User: How can a binder grip a helical surface rich in leucine, alanine and glycine, with a few positive charges among them? The target is a DUF4267 domain-containing protein from a Thermoleophilaceae bacterium.

Target sequence: MPSTRTLTTAFALSRLLFGVGLIAAPNKLSARWIGEDGERGPVQVIIRGLGARDIALSAGALACLRNDDQLAIWLAGAIVADLTDVASIFAPPASQLPDNARLGTVLLGGGAAAAGAALLSRVKG

Starting 65-residue minibinder: DFFELFRLTFVTNVLIVAVVKADEDDDEDGEEIVEDAVEGLKAFDDDVDDEEIEEFKDSFRAAAA

The two are predicted to dock like this:
Amino acid sequence: MPSTRTLTTAFALSRLLFGVGLIAAPNKLSARWIGEDGERGPVQVIIRGLGARDIALSAGALACLRNDDQLAIWLAGAIVADLTDVASIFAPPASQLPDNARLGTVLLGGGAAAAGAALLSRVKG
Amino acid sequence: DFFELFRLTFVTNVLIVAVVKADEDDDEDGEEIVEDAVEGLKAFDDDVDDEEIEEFKDSFRAAAA
Repeated sequence: MPSTRTLTTAFALSRLLFGVGLIAAPNKLSARWIGEDGERGPVQVIIRGLGARDIALSAGALACLRNDDQLAIWLAGAIVADLTDVASIFAPPASQLPDNARLGTVLLGGGAAAAGAALLSRVKG
Repeated sequence: DFFELFRLTFVTNVLIVAVVKADEDDDEDGEEIVEDAVEGLKAFDDDVDDEEIEEFKDSFRAAAA
């Protein structure tokens, strides 16, 4: 059975990689999420900010792997961010979104929130 | 490119949930999580094939063992 630290490291590294992707290629990573709007400059400013959010959450968790109290704070922050992503994809009408945008967001954001919650439960004992 | 990052991130998150659940309750609960995740992945990502799916399932079994 992998340790909680191993699982948390994997969680954080995958989020870090995704965040880097959002900064490096905002249009490509957003095409299935928000469609043509991902090609617009102002939208890419926002997407890169989202990437920076994911990097910051990842770095915080990695910096606190040996401190359960501090790690729990970073995991809770990640859960809030992920659940906000999921809730937000349901705010606009489906007709304004690419096909499968809601499915992809629920899978990725919901999956990340569930993983964060599982890790949080292990950290708090 | 996008689908590769999606698959890596999604599979990683599902494995975490499934392994923790298998450790807390039993392997059957973890396997249900993996099976539900496979259904979602197939619905979203047309390019995933049976070989990738079996590798994902094998990763869960190895981690849960």

Reply: It has to fit nonpolar surface while accommodating those charges. This binder starts out relying mostly on its first helix, with Phe44 contributing from the second and Ala63 from the third. None of these binders has been made or tested; structures and outcomes alike are computed.

User: Do the binder replacements Leu5→Pro, Asn13→Arg, Val19→Met and Ala64→Ser favour binding or disfavour it?

Reply: They strongly disfavour it in the prediction, so the starting design remains the running best. Binder Pro5 loses leucine's contacts with target Leu17 and Phe18, while binder Arg13 hydrogen-bonds to the target backbone but sits near the like-charged target Arg15. Lost packing and repulsion are plausible causes, though neither is isolated.

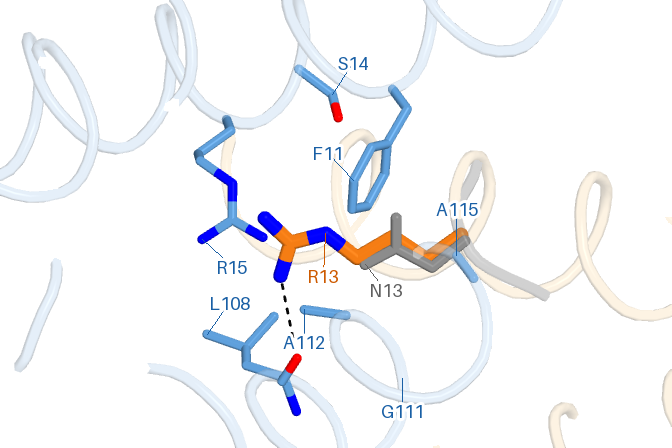
Asn13→Arg near target Phe11, Arg15 and Leu108, with the old side chain gray, the new one orange and target residues blue. Here and below, any dashes link polar atoms that lie close in one sampled model; the text follows the consensus of the predictions, so the two can differ.

User: Do Phe6→Leu and Thr9→Leu leave binding unchanged?

Reply: No, predicted binding goes down, and the pair is dropped. In the binder's first helix, Leu9 adds target Ser14 and Phe18, but Leu6 trades target Gly104 and Leu107 for Phe18. Uncovering that patch may outweigh the gains.

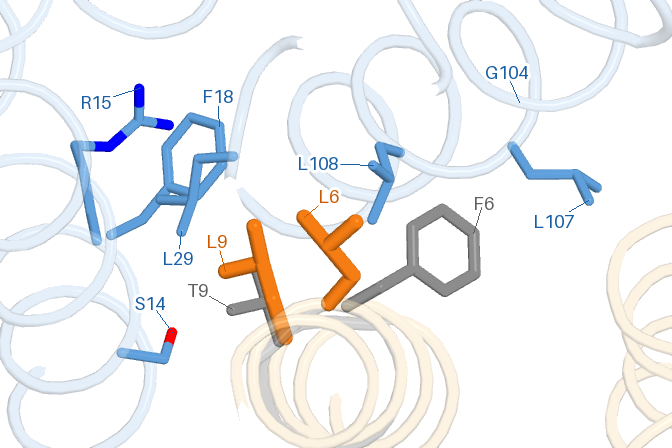
Thr9→Leu and Phe6→Leu with target Ser14, Phe18, Gly104 and Leu107.

User: Classify binding after Asn13→His, Leu41→Ile, Ala43→Glu and Ala63→Met as increased, decreased or unchanged.

Reply: Decreased, as computed, so none is kept. Binder His13 gains target Phe11 and a hydrogen bond to the backbone of target Ala112, while binder Phe6 loses target Gly104. The contacts do not clearly explain the decline.

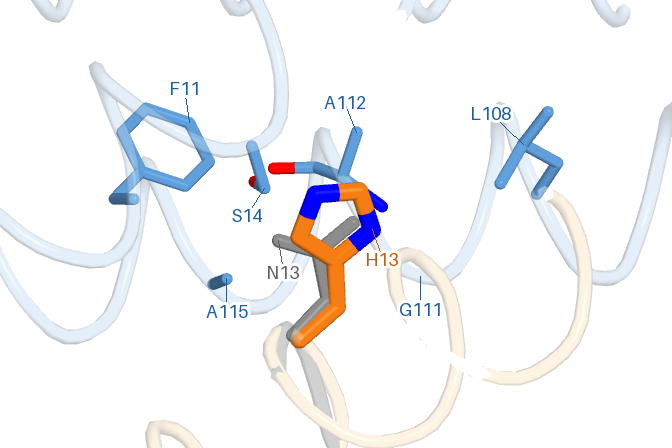
Asn13→His with target Phe11, Gly111, Ala112 and Ala115.

User: Do Phe2→Asn and Ala43→Leu favour binding or disfavour it?

Reply: Neither, the prediction suggests, and the running best stands. Binder Asn2 meets target Lys28 in place of Leu29 and Arg32, and binder position 43 still only grazes the target. The ring at the binder's tip seems dispensable in this pairing.

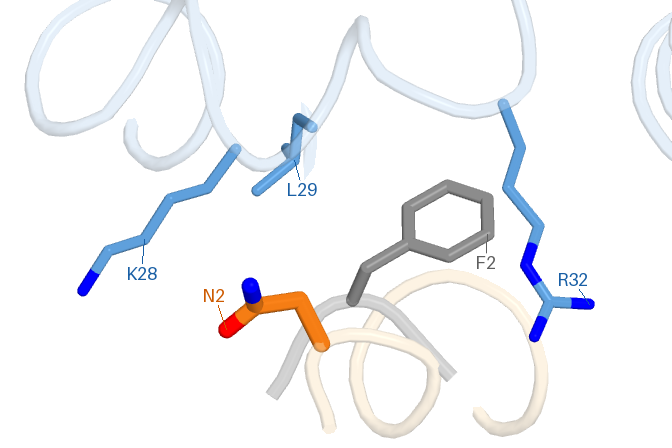
Phe2→Asn with target Lys28, Leu29 and Arg32.

User: Does Ala63→Leu leave binding unchanged?

Reply: No, modelled binding goes up, and this becomes the running best. Leu63, in the binder's third helix, rests against target Pro2 as alanine does, probably covering it more fully. A new salt bridge between binder Glu24 and target Arg122 may also help.

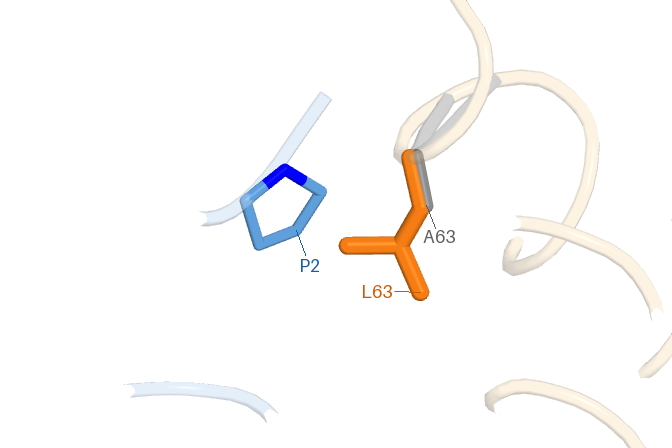
Ala63→Leu beside target Pro2.

User: Is binding increased, decreased or unchanged by Phe2→Asp?

Reply: Greatly decreased, by prediction, so binder Phe2 stays. Aspartate exchanges target Leu29 and Arg32 for Lys28, but so does the tolerated asparagine, so that exchange is not explanation enough. Wider shifts may matter: binder Phe6 loses target Leu107, binder Ile16 loses target Leu7, and binder Glu24 loses its salt bridge.

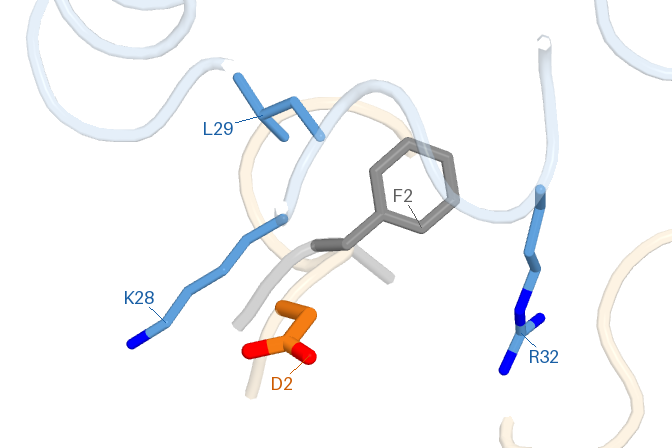
Phe2→Asp with target Lys28, Leu29 and Arg32.

User: Do Thr9→Pro and Thr12→Val favour binding or disfavour it?

Reply: Neither, it seems from the model, and they are not carried forward. Binder Val12 keeps target Ala10 and Ser14, while binder Pro9 adds target Ser14 and Phe18. The extra packing might offset proline's usual cost to a helix.

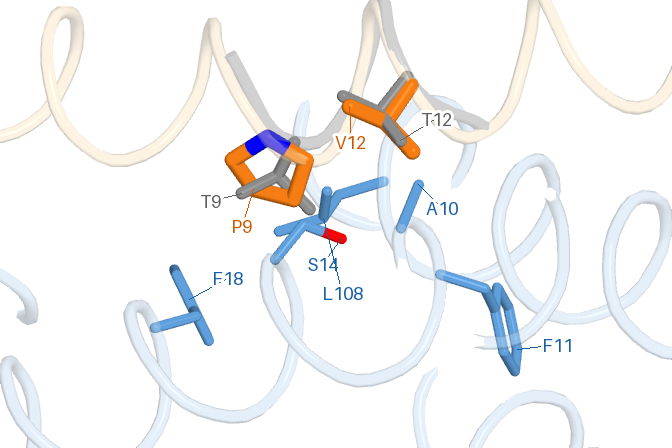
Thr12→Val and Thr9→Pro with target Ala10, Ser14 and Phe18.

User: Do Thr9→Tyr and Val20→Ile leave binding unchanged?

Reply: No, predicted binding rises, and both join the running best. Where threonine touches only target Leu108, binder Tyr9 also reaches target Ser14, Arg15 and Phe18, hydrogen-bonding to the arginine. Binder Ile20 adds target Leu7. Both larger side chains appear to fill spare room, though their shares cannot be separated.

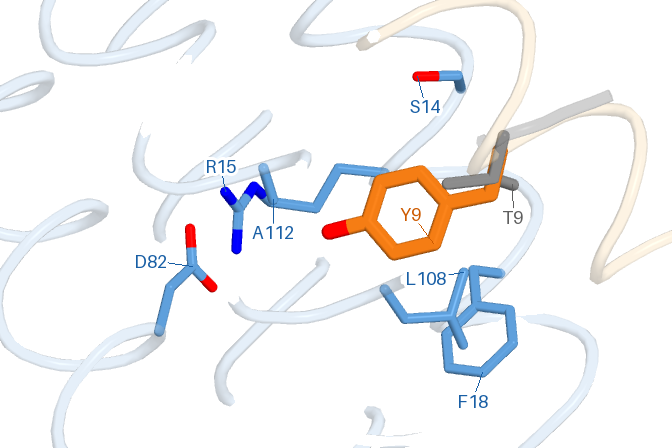
Thr9→Tyr with target Ser14, Arg15, Phe18 and Leu108.

User: Classify binding after Leu5→Phe as increased, decreased or unchanged.

Reply: Essentially unchanged in the prediction, so binder Leu5 stays. The ring keeps target Leu17, Phe18 and Leu29 and adds Gly21. Leucine apparently supplies enough nonpolar surface already.

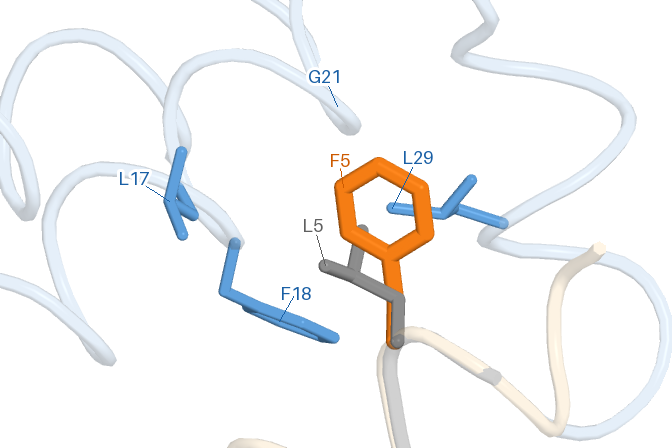
Leu5→Phe with target Leu17, Phe18, Gly21 and Leu29.

User: Do Tyr9→Val, Val17→Leu, Val19→Trp and Leu41→Val favour binding or disfavour it?

Reply: They are predicted to disfavour it heavily and are discarded. The binder cannot be placed reliably, so its new contacts are unknown. Removing binder Tyr9's broad packing, or crowding target Ala114 and Ala115 with binder Leu17, could contribute, but that is conjecture.

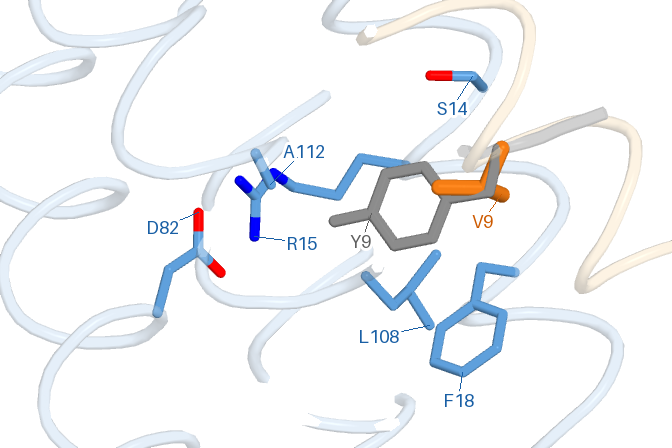
Tyr9→Val with target Ser14, Arg15, Phe18 and Leu108.

User: Do Phe6→Leu, Val19→Thr, Phe44→Trp and Ala64→Thr leave binding unchanged?

Reply: No, computed binding goes up, and all four enter the running best. Binder Leu6 leaves target Gly104, Leu107 and Leu108 for Phe18, while binder Trp44 covers all three from the second helix, gaining target Leu108 and giving up Asn100. Its broader ring may compensate for the smaller Leu6, which would fit the decline in the earlier step with Leu6 but no tryptophan.

Binder Thr19 keeps target Met1, and binder Thr64 makes no lasting contact. Binder Asp45 gains a salt bridge to target Arg32, while binder Tyr9 loses its hydrogen bond and target Leu108. No single replacement can take the credit.

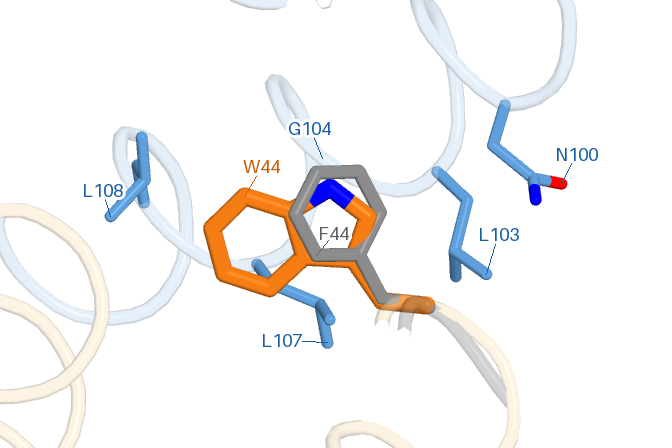
Phe44→Trp with target Leu103, Gly104, Leu107 and Leu108.

User: Is binding increased, decreased or unchanged by Phe2→Trp and Ile20→Phe?

Reply: Decreased, as modelled, so neither is kept. Binder Trp2 meets the same target Ala25, Lys28 and Leu29, and binder Phe20 adds target Met1. The rings may be too bulky, but the contacts alone do not account for the loss.

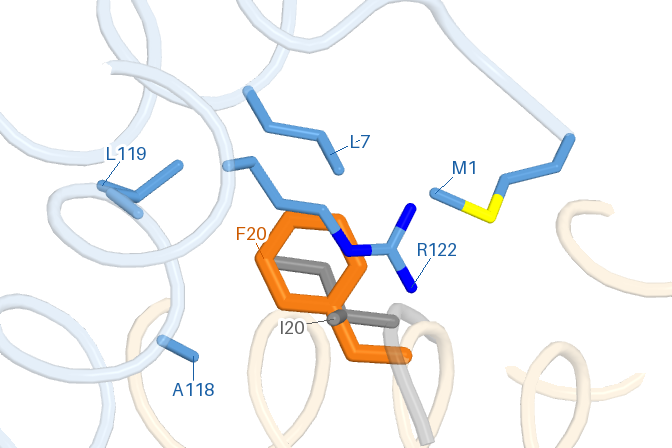
Ile20→Phe with target Met1, Leu7, Ala118, Leu119 and Arg122.

User: Do Phe10→Tyr, Thr12→Ser, Glu24→Phe and Asp45→Gln favour binding or disfavour it?

Reply: They disfavour it in the prediction, and the running best holds. Salt bridges to target Arg122 and Arg32 disappear, although binder Gln45 hydrogen-bonds to the latter. Binder Ser12, lacking threonine's methyl, loses target Ala10, while binder Tyr10 keeps target Leu107. Lost charge pairing and thinner packing are both plausible causes.

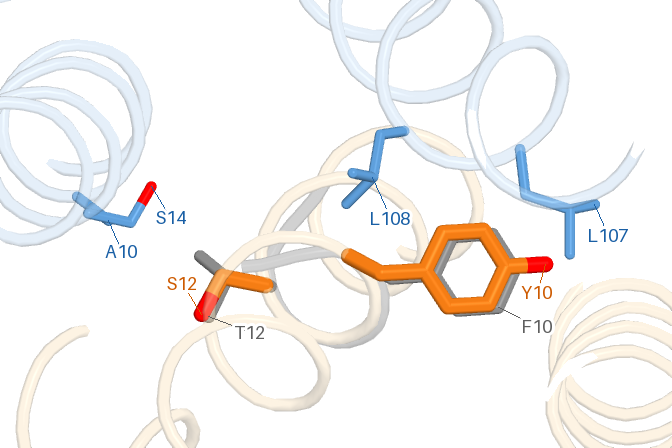
Phe10→Tyr and Thr12→Ser with target Ala10, Ser14 and Leu107.

User: Does Asp58→Glu leave binding unchanged?

Reply: Yes, expected binding is about the same, and binder Asp58 stays. This third-helix position keeps its charge and has no persistent target contact with either side chain.

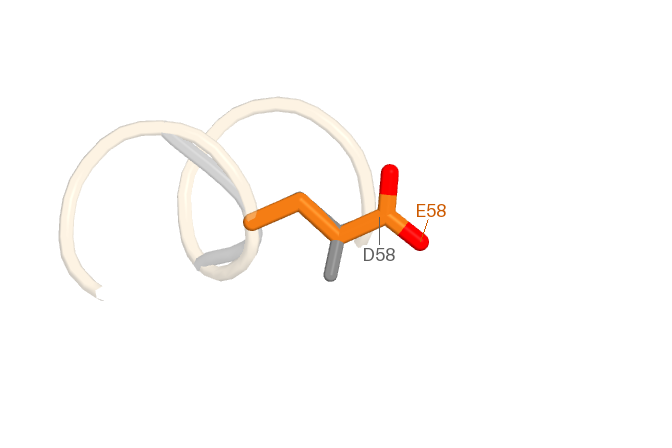
Asp58→Glu, with no target residue close enough to draw.

User: Classify binding after Ala43→Glu as increased, decreased or unchanged.

Reply: Unchanged, as far as the prediction shows, so it is not adopted. Binder Glu43 lies against target Leu103, which alanine only brushes, but a charged side chain probably gains little from a leucine.

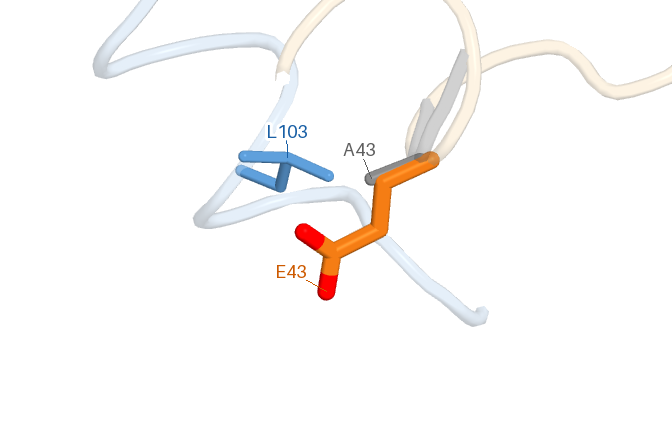
Ala43→Glu beside target Leu103.

User: Do Tyr9→Val, Thr19→Ile, Gly40→Trp and Trp44→Ser favour binding or disfavour it?

Reply: They sharply disfavour predicted binding and are dropped. Binder Val9 loses target Arg15 and Phe18 while picking up Leu108, and binder Ser44 only skims target Leu103 and Leu107. Binder Trp40 reaches those two leucines and binder Ile19 adds target Leu7, apparently too little to make up for the two lost aromatic side chains.

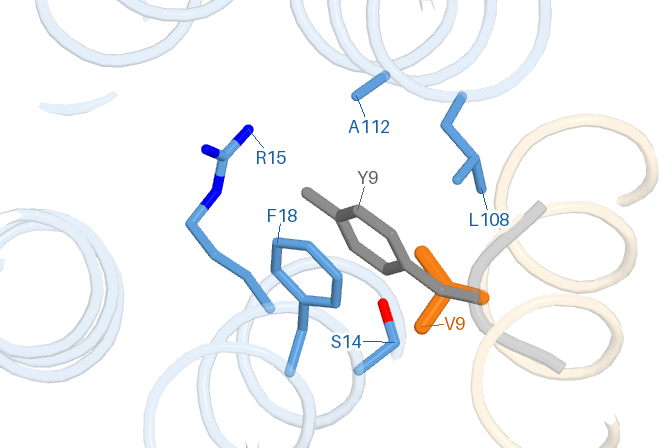
Tyr9→Val with target Ser14, Arg15, Phe18 and Leu108.

User: Which design is best overall?

Reply: The one carrying Phe6→Leu, Thr9→Tyr, Val19→Thr, Val20→Ile, Phe44→Trp, Ala63→Leu and Ala64→Thr. It is predicted to bind far better than the start, with a confidently modelled interface.

Final sequence: DFFELLRLYFVTNVLIVATIKADEDDDEDGEEIVEDAVEGLKAWDDDVDDEEIEEFKDSFRALTA

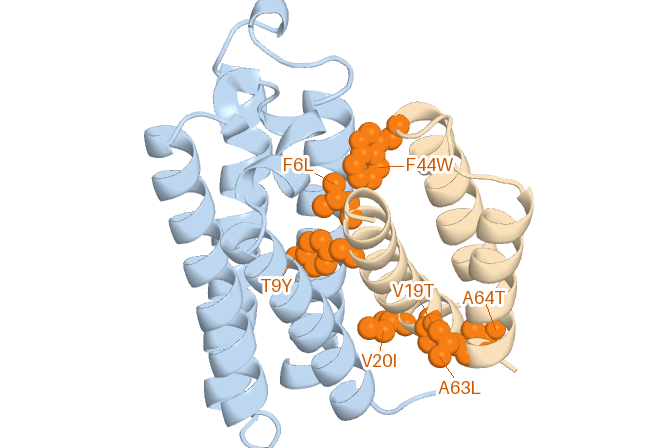
The final complex, with the target pale blue, the binder pale orange and side chains that differ from the start as orange spheres.

User: What does this target want from a binder?

Reply: The predictions favour a largely nonpolar helix face, built on binder Phe2, Leu5, Leu6, Phe10, Ile16, Val17 and Ile20. Compact binder Thr12 and Asn13 face small target residues. Large aromatics appear to suit two places: binder Tyr9 across target Ser14, Arg15 and Phe18, and binder Trp44 over target Gly104 and its neighbouring leucines. Binder Leu63, against target Pro2, is the only gain traced to a single replacement. At the edges, the favoured design pairs binder Asp23 and Glu24 with target Arg122, and binder Asp45 with target Arg32.

The predictions argue against aspartate at binder position 2. Less certainly, because the replacements come in groups, they disfavour proline at 5, arginine or histidine at 13, phenylalanine at 20, valine at 9, serine at 44, and removing the acids at 24 and 45.